Engineer: The target is the HTH domain-containing protein from Vibrio. Target sequence: MSNLFLSENRSQYLKSLFPELTDKQFNCLFYYSLGFPSEKIAKIVGCSNKTIRNQIQILKEKLSLHTSSDLRIIFLIRVITPREDHA
The binder is an antibody Fv, with residues numbered straight along each chain. Starting heavy and light chains: VH: EVQLVQSGAEVKKPGESLKISCKGSGYNFTDDDIGWVRQMPGKGLEWMGVIDPSDSDARYSPSFQGQVTISADKSISTAYLQWSSLKASDTAMYYCARRFVYFPGFIPYHGMDVWGKGTTVTVSS VL: QSVLTQPPSASGTPGQRVTISCSGSSSNIGGNDVYWYQQLPGTAPKLFIYRNNERPSGVPDRFSGSKSGTSASLAISGLRSEDEADYYCAAFDTSLIRLVFGTGTKVTVL

Modelled complex:
């Protein structure tokens, strides 16, 4: 069984940690946070590299971040801390 | 209820232009892709292309690249399939379908889950 | 051109089990999930199986899917007259970076 795949309940919980994101945006954040470069994400999702780069830019804007590497950091922080402690 | 409502049947002559539509309702239109599928009379399903309505980025099967234009107007939740010059060989049924982007368990979902009823296009002299 | 191959027809009598094969390659079925669509005469395709063996709400449990290697199969147990339709497999192809459809199988209930 691949370590990349989760139960539906677990994936819904992880998505709930990012209420500001759409499902499309959260999926992009999830794969990006696993270390996938945008071109690999595009192949997995079945879209263009441009679409993934646009999603990464939207993620930075929605999460008030300056760099793409910060996306991986905020993903980790929210996963390892209780939701009420994200401030 | 998620629905895709397609424009009505078209009867055209070779050389005419045509733009058919697919209006989505019951979901956030920009969350998911819209794909187009051709079915020639008595034949199977052919993937034509797909568009992400959020950025209007379209991708085409090589057989259809340069033959049609796929576009979207997200302000009215509508995707389009367009020909600049129809041929008799374009006579077919054309379906739009939603490619659902939500990945239960983060397994990519590439299938088309909701289909329009289809638009019949007839091109004849 | 289709990259997924299905038998053009299959038939059975009411109550029988009918199976439909779908043959692909490592770039599609071998690495990606399989979907099955039912197309009743004169209607749009309807998703019947996703993620190899899962059914959307409203699809009878007599429809089941399986996958082994680069091939997939749809089984219809307890065949009914309303199951008479065309059935298409589909899978994402990583080389083409798109969904590909099978050639289609017409199921006839005798």
Every structure and every binding outcome discussed here is computed by a model; none was measured at the bench.

Engineer: The first trial makes two mutations in the third heavy-chain loop, CDR-H3: R to Y at position 99 and G to L at position 105. How does it fare?

Analyst: It is predicted to bind worse, so the starting design remains the best design so far. There, the side chain of heavy R99 hydrogen-bonds to the backbone of target V45 and G46, while the backbone of heavy G105 bonds to L6 and S11. The variant's interface is not predicted with confidence. Perhaps leucine adds bulk where glycine has no side chain, but the trial cannot separate the two mutations.

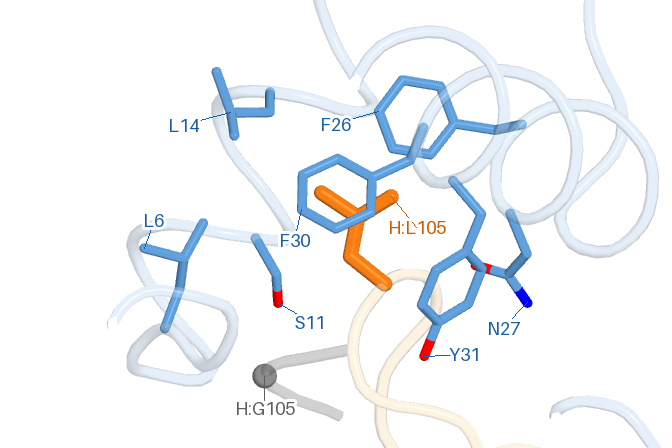
Heavy G105L laid onto the earlier design's pose, with the old side chain gray, the new one orange and target residues blue, including L6, S11 and F30. These views use one predicted model apiece and draw its polar contacts as dashes; the text goes by what most predictions agree on, which may be fewer bonds.

Engineer: The next trial moves to CDR-H2 of the heavy chain: D to R at position 52 and D to Y at position 55.

Analyst: Predicted binding is weaker, and the mutations are dropped. In the best design so far, heavy D52 forms a salt bridge with target K24, and heavy D55 hydrogen-bonds to T51 and N54. Neither contact can be read reliably in the variant. A likely reason is charge: R52 would bring a positive side chain towards the positive K24.

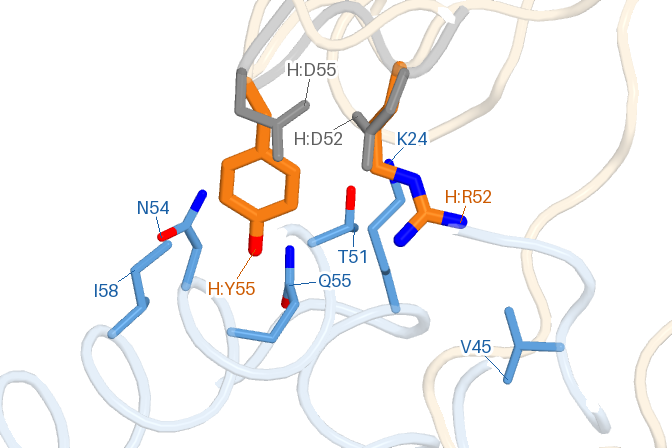
Heavy D52R and D55Y laid onto the earlier design's pose, near target K24, T51 and N54.

Engineer: Now three heavy-chain mutations together: D to Y at position 52 and D to Q at position 57, both in CDR-H2, plus G to P at position 105 in CDR-H3.

Analyst: This one is inferior by the score, and the best design so far stands. D52 holds its salt bridge with K24, D57 hydrogen-bonds to target S48 and T51, and G105 makes its backbone bonds to L6 and S11. The model gives no trustworthy placement for the replacements. Tyrosine has no negative charge to offer K24, which may contribute, though three mutations share the result.

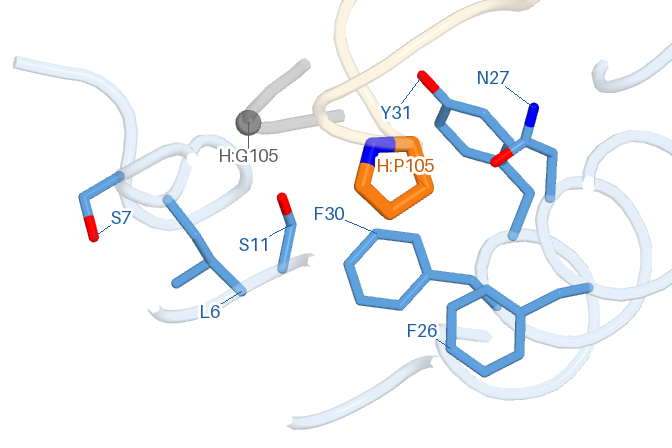
Heavy G105P laid onto the earlier design's pose, near target L6, S11 and F30.

Engineer: Staying in CDR-H3 of the heavy chain, the next trial combines V to E at position 101 with I to L at position 107.

Analyst: The pair is less likely to bind, by the model, and is not kept. Heavy V101 lies against target K24 and makes a backbone hydrogen bond to N27; heavy I107 rests on F5. What replaces those contacts is uncertain. The chemistry does not explain the result: a negative E101 might have been expected to suit K24, and leucine is as greasy as isoleucine.

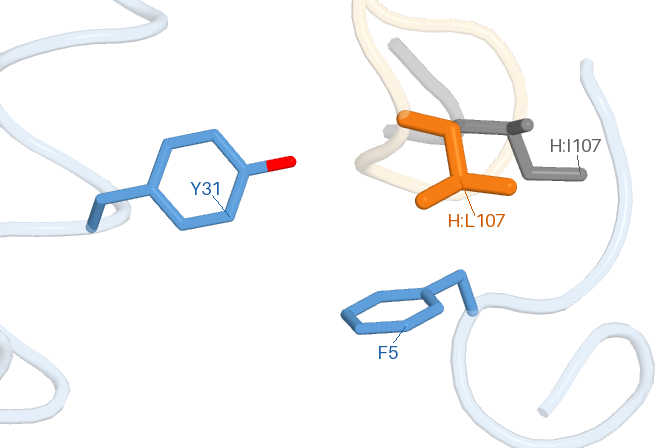
Heavy I107L, near target F5 and Y31.

Engineer: What about D to E at position 32 in CDR-H1, with V to Q at position 101 in CDR-H3, both heavy?

Analyst: Predicted binding is about the same, so the best design so far is unchanged. Residue 32 only grazes target K24 before and after, and glutamate keeps aspartate's negative charge. Q101 retains V101's contact with K24 and its backbone hydrogen bond to N27. Elsewhere, heavy D55 loses its bond to T51. The near-tie probably reflects how little changes at the two mutated positions.

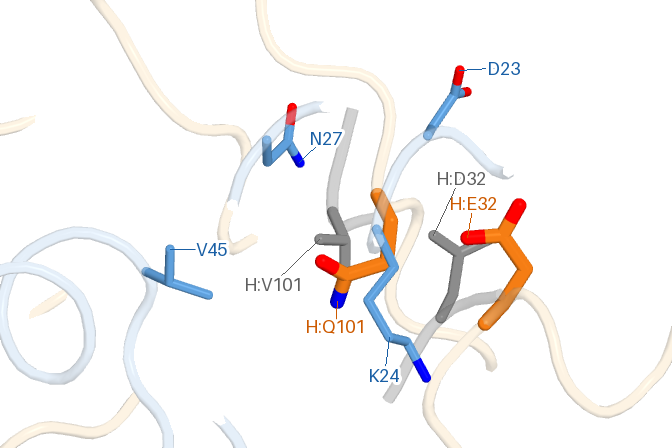
Heavy D32E and V101Q, near target D23, K24 and N27.

Engineer: The following trial puts D to R at position 33 in CDR-H1 and F to N at position 106 in CDR-H3 of the heavy chain.

Analyst: It is predicted to bind worse, and neither mutation is carried forward. Heavy D33 makes a salt bridge with target K24. Heavy F106 sits among L6, S11, F26 and F30, with a backbone hydrogen bond to Y31. The variant's contacts are too uncertain to interpret. R33 would set like charge against K24, a plausible penalty, but the contribution of N106 remains unknown.

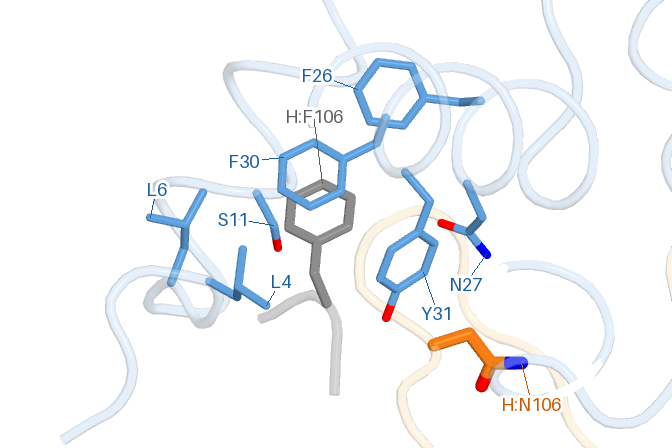
Heavy F106N laid onto the earlier design's pose, near target L6, F26, F30 and Y31.

Engineer: Next come neighbouring mutations in heavy CDR-H3: P to E at position 104 and G to F at position 105.

Analyst: By the score, the variant is inferior, leaving the best design so far in place. P104 rests against target E8, and the G105 backbone bonds to L6 and S11. No dependable contacts are predicted for the new residues. Glutamate at 104 would probably face like charge from E8, although the phenylalanine beside it could equally be responsible.

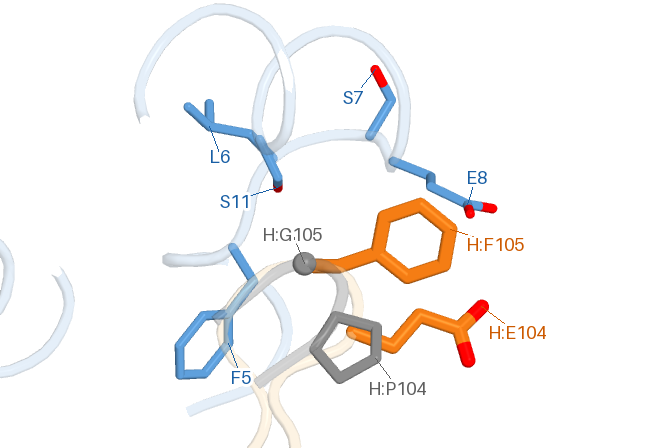
Heavy P104E and G105F, near target L6, E8 and S11.

Engineer: And R to S at position 99 with Y to L at position 102, again in heavy CDR-H3?

Analyst: Predicted binding is weaker, so both are set aside. R99's side chain holds the backbone of target V45 and G46, while Y102 lies against D23. The model is not confident about either replacement. Serine is shorter and uncharged, so it may fail to replace arginine's reach, but leucine's share cannot be separated.

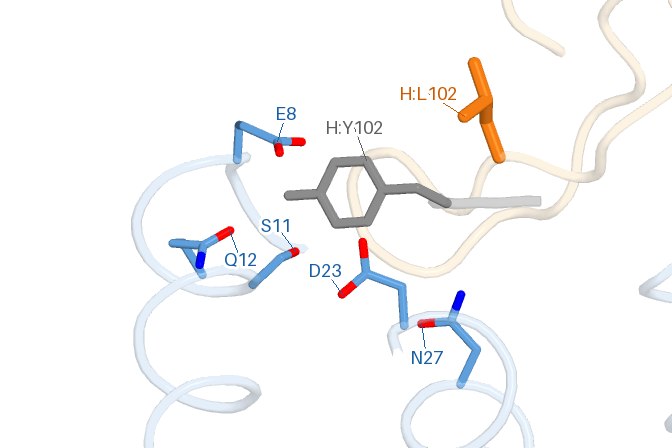
Heavy Y102L, near target D23 and N27.

Engineer: Three heavy-chain loops change in this trial: D to E at position 31 in CDR-H1, D to T at position 55 in CDR-H2 and H to Y at position 110 in CDR-H3.

Analyst: The triple variant is less likely to bind, by the model, and the best design so far is retained. D31 merely brushes target T22 and K24. D55 hydrogen-bonds to T51 and N54, and H110's side chain bonds to the backbone of I44 while resting on V45. With no reliable view of the new contacts, the cause cannot be assigned to one position.

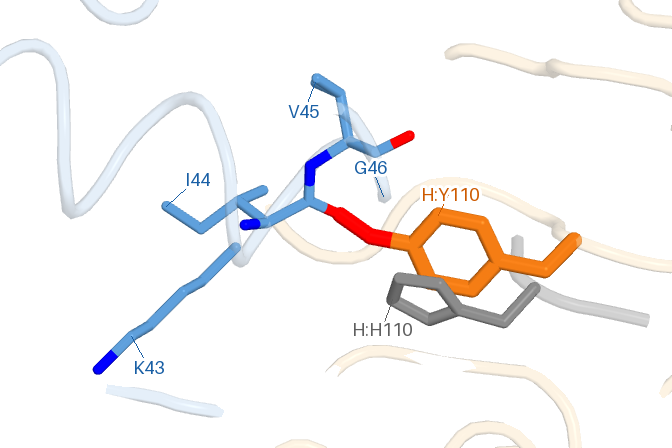
Heavy H110Y, near target I44, V45 and G46.

Engineer: This trial spans both chains: heavy D to G at position 32 in CDR-H1, heavy R to G at position 59 in CDR-H2, and light I to F at position 97 in CDR-L3.

Analyst: It is predicted to bind worse and is not adopted. Heavy D32 and light I97 make only slight contacts, the first with target K24, the second with K43 and G46. Heavy R59 does more: its side chain hydrogen-bonds to the backbone of G46 and covers C47. Glycine has no side chain to do that, a likely part of the loss. The variant's own interface is uncertain.

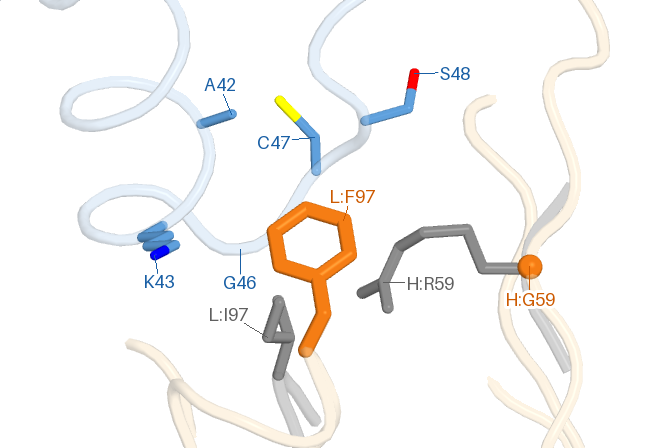
Heavy R59G and light I97F, near target K43, G46 and C47.

Engineer: Now S to V at position 54 and D to S at position 55, both in heavy CDR-H2, together with F to H at position 106 in CDR-H3.

Analyst: Predicted binding is far stronger, and this variant becomes the best design so far. V54 leaves K24 and lightly touches target N54 and I58. S55 keeps a hydrogen bond to T51 and rests on T51 and N54. H106 gives up F106's contacts with L6, S11, F26 and F30, but meets F5 and keeps its backbone bond to Y31.

Elsewhere, D52 gains contact with T51 and D57 with K50, while D57 loses its bond to T51, F103 leaves Y31 and H110 leaves V45. Smaller, uncharged S55 may fit more closely, but the gain belongs to the trio.

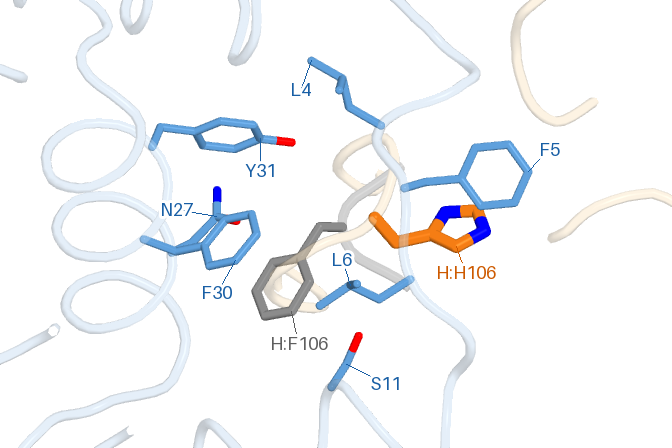
Heavy F106H, near target F5, L6, F30 and Y31.

Engineer: On that updated design, the next trial makes D to E at position 52 in CDR-H2, then R to I at position 99 and F to L at position 103 in CDR-H3, all heavy.

Analyst: The result is far inferior by the score, and the updated design stays. D52 has its salt bridge with target K24 and touches T51; R99 holds the backbone of V45 and G46; F103 now lies on S11 and Q12. None of these is confidently replaced. Isoleucine cannot hydrogen-bond through its side chain, which may matter, but E52 and L103 are also candidates.

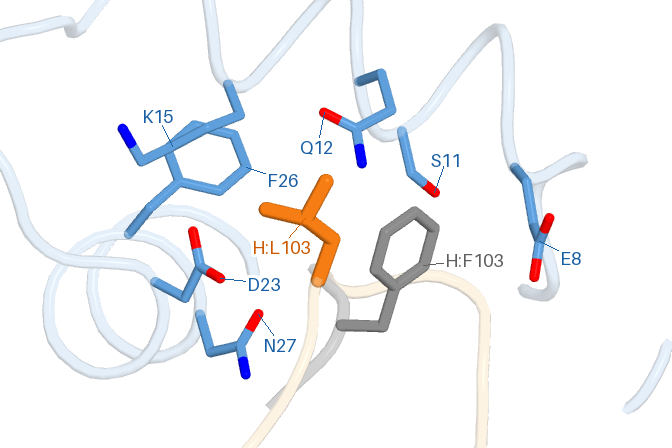
Heavy F103L, near target S11, Q12 and D23.

Engineer: What happens with D to E at position 31 in CDR-H1 and R to L at position 99 in CDR-H3, both heavy?

Analyst: This pair is predicted to bind far worse, so it goes no further. D31 barely reaches target T22 and K24, and glutamate preserves its charge. R99, by contrast, hydrogen-bonds to the backbone of V45 and G46. Leucine's side chain cannot do so, making that loss the likelier cause, though the variant's contacts are not resolved.

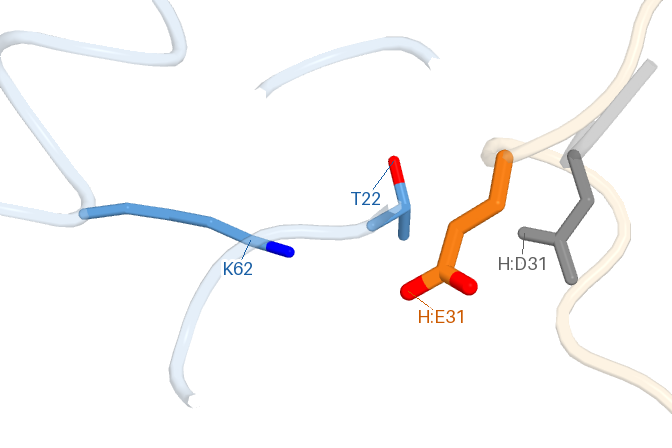
Heavy D31E, near target T22 and K62.

Engineer: One mutation in each chain next: heavy F to Y at position 103 in CDR-H3, and light I to N at position 97 in CDR-L3.

Analyst: Far weaker binding is predicted, and the best design so far is kept. Heavy F103 rests on target S11 and Q12; light I97 lies along K43. The model offers no firm contacts for Y103 or N97. Both replacements are more polar than the originals, which may disfavor these contacts, but the pair does not show which one matters.

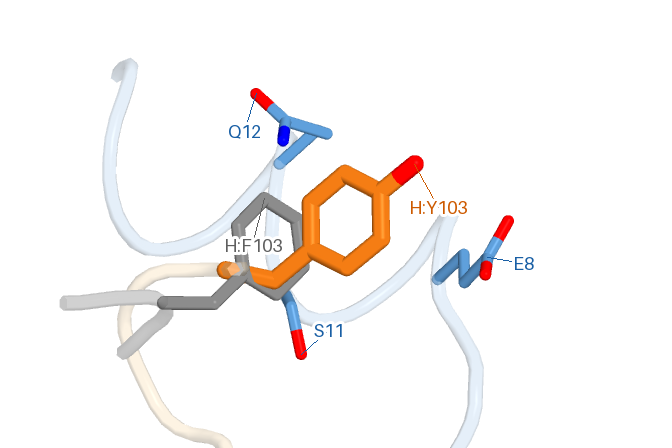
Heavy F103Y, near target E8, S11 and Q12.

Engineer: Back to heavy CDR-H3, with Y to Q at position 102 and H to F at position 106.

Analyst: The score barely distinguishes this variant from the best design so far, which therefore stays. Y102 only skims target N27, and Q102 has no lasting contact. F106 reaches M1, F5, F30, Y31 and L34, whereas H106 rests on F5 alone; both keep the backbone hydrogen bond to Y31. The contacts do not explain why this broader greasy surface brings no predicted gain.

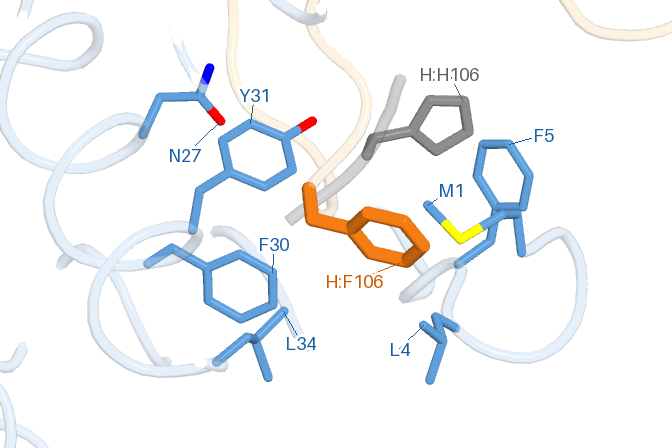
Heavy H106F, near target M1, F5, F30 and Y31.

Engineer: The next trial pairs heavy I to K at position 107 in CDR-H3 with light E to K at position 54 in CDR-L2.

Analyst: It is superior by the score and becomes the best design so far. Heavy I107 lightly touches target S2, F5 and Y31; K107 keeps only a slight touch on Y31. Light E54 sits near E8, so two negative charges face each other. K54 makes no steady contact, but removing that repulsion may help. Heavy D57 also gains a backbone hydrogen bond to T51. Credit stays with the pair.

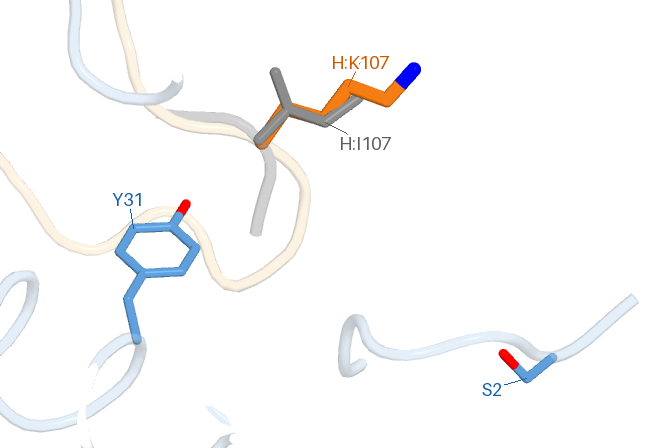
Heavy I107K, near target S2 and Y31.

Engineer: From this new design, heavy D to S at position 32 in CDR-H1 is combined with light I to E at position 97 in CDR-L3.

Analyst: The model makes it far less likely to bind, and both mutations are rejected. Heavy S32 still just grazes target K24. Light E97 stays against K43 and even adds a salt bridge to it. Meanwhile, heavy D57 loses its backbone bond to T51, V101 leaves K24 and F103 leaves S11. Those losses may outweigh the new charge pair, but the contacts do not show what causes them.

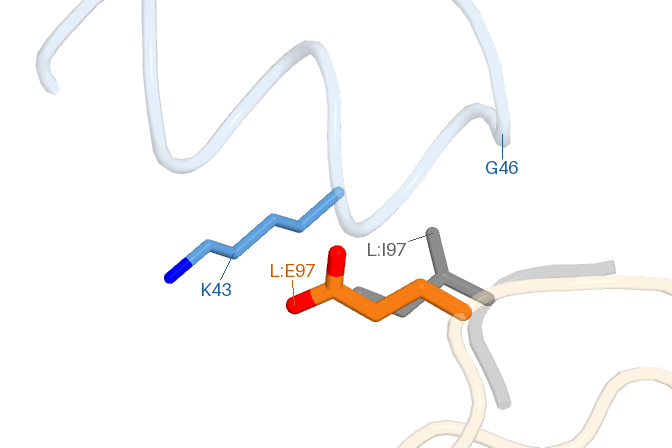
Light I97E, near target K43 and G46.

Engineer: Here the mutations are heavy Y to N at position 109 in CDR-H3 and light T to S at position 94 in CDR-L3.

Analyst: Predicted binding is stronger, and the variant becomes the best design so far. Neither position touches the target steadily before or after. The recorded gains lie elsewhere: heavy F103 reaches target S7, and heavy P108 reaches V45. Any effect of the mutations is therefore probably indirect, and the contacts do not reveal how it arises.

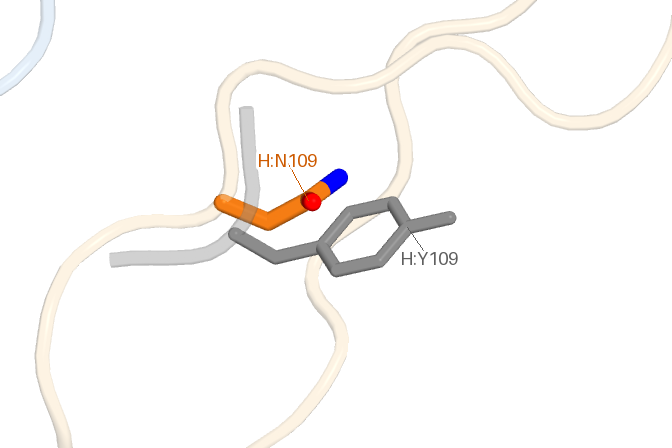
Heavy Y109N, with no target residue close enough to be drawn.

Engineer: Which design finishes as the overall best, and what does it teach?

Analyst: The last variant does, and it is predicted to bind far better than the start. Its heavy and light chains: VH: EVQLVQSGAEVKKPGESLKISCKGSGYNFTDDDIGWVRQMPGKGLEWMGVIDPVSSDARYSPSFQGQVTISADKSISTAYLQWSSLKASDTAMYYCARRFVYFPGHKPNHGMDVWGKGTTVTVSS VL: QSVLTQPPSASGTPGQRVTISCSGSSSNIGGNDVYWYQQLPGTAPKLFIYRNNKRPSGVPDRFSGSKSGTSASLAISGLRSEDEADYYCAAFDSSLIRLVFGTGTKVTVL

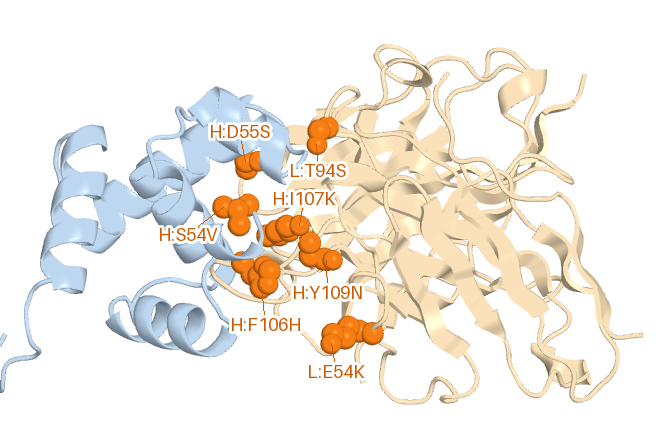
The whole final complex, with the target pale blue, the binder pale orange and the side chains that differ from the start shown as orange spheres.

Analyst: The predictions favor negative charge facing target K24, where heavy D33 and D52 both form salt bridges. Arginine or tyrosine at 52, and arginine at 33, appear only in losing combinations. Even glutamate at 52 does, so charge alone may not suffice.

Around V45 and G46, the favored choice is a long side chain that can hydrogen-bond to the target's backbone: heavy R99. Tyrosine, serine, isoleucine and leucine there all accompany weaker predicted binding. Heavy R59 and H110 make similar bonds nearby and are worth keeping.

Near T51 and N54, small, polar S55 belongs to the winning trio, while tyrosine and threonine sit in losing sets. In CDR-H3, glycine at 105 is the cautious choice, since leucine, proline and phenylalanine all coincide with losses. So is phenylalanine at 103, given the losses with leucine and tyrosine. Position 106 accepts histidine or phenylalanine with little predicted difference, whereas asparagine appears in a losing pair.

Near E8, avoid adding negative charge: light E54K is in a winning pair and heavy P104E in a losing one. In the final model, light R51 also forms a salt bridge with E8. At light position 97, isoleucine against K43 remains the safest choice, because phenylalanine, asparagine and glutamate all come with losses, even though glutamate gains a salt bridge. Most of these mutations were tried together, so they are leads to test singly, not settled rules.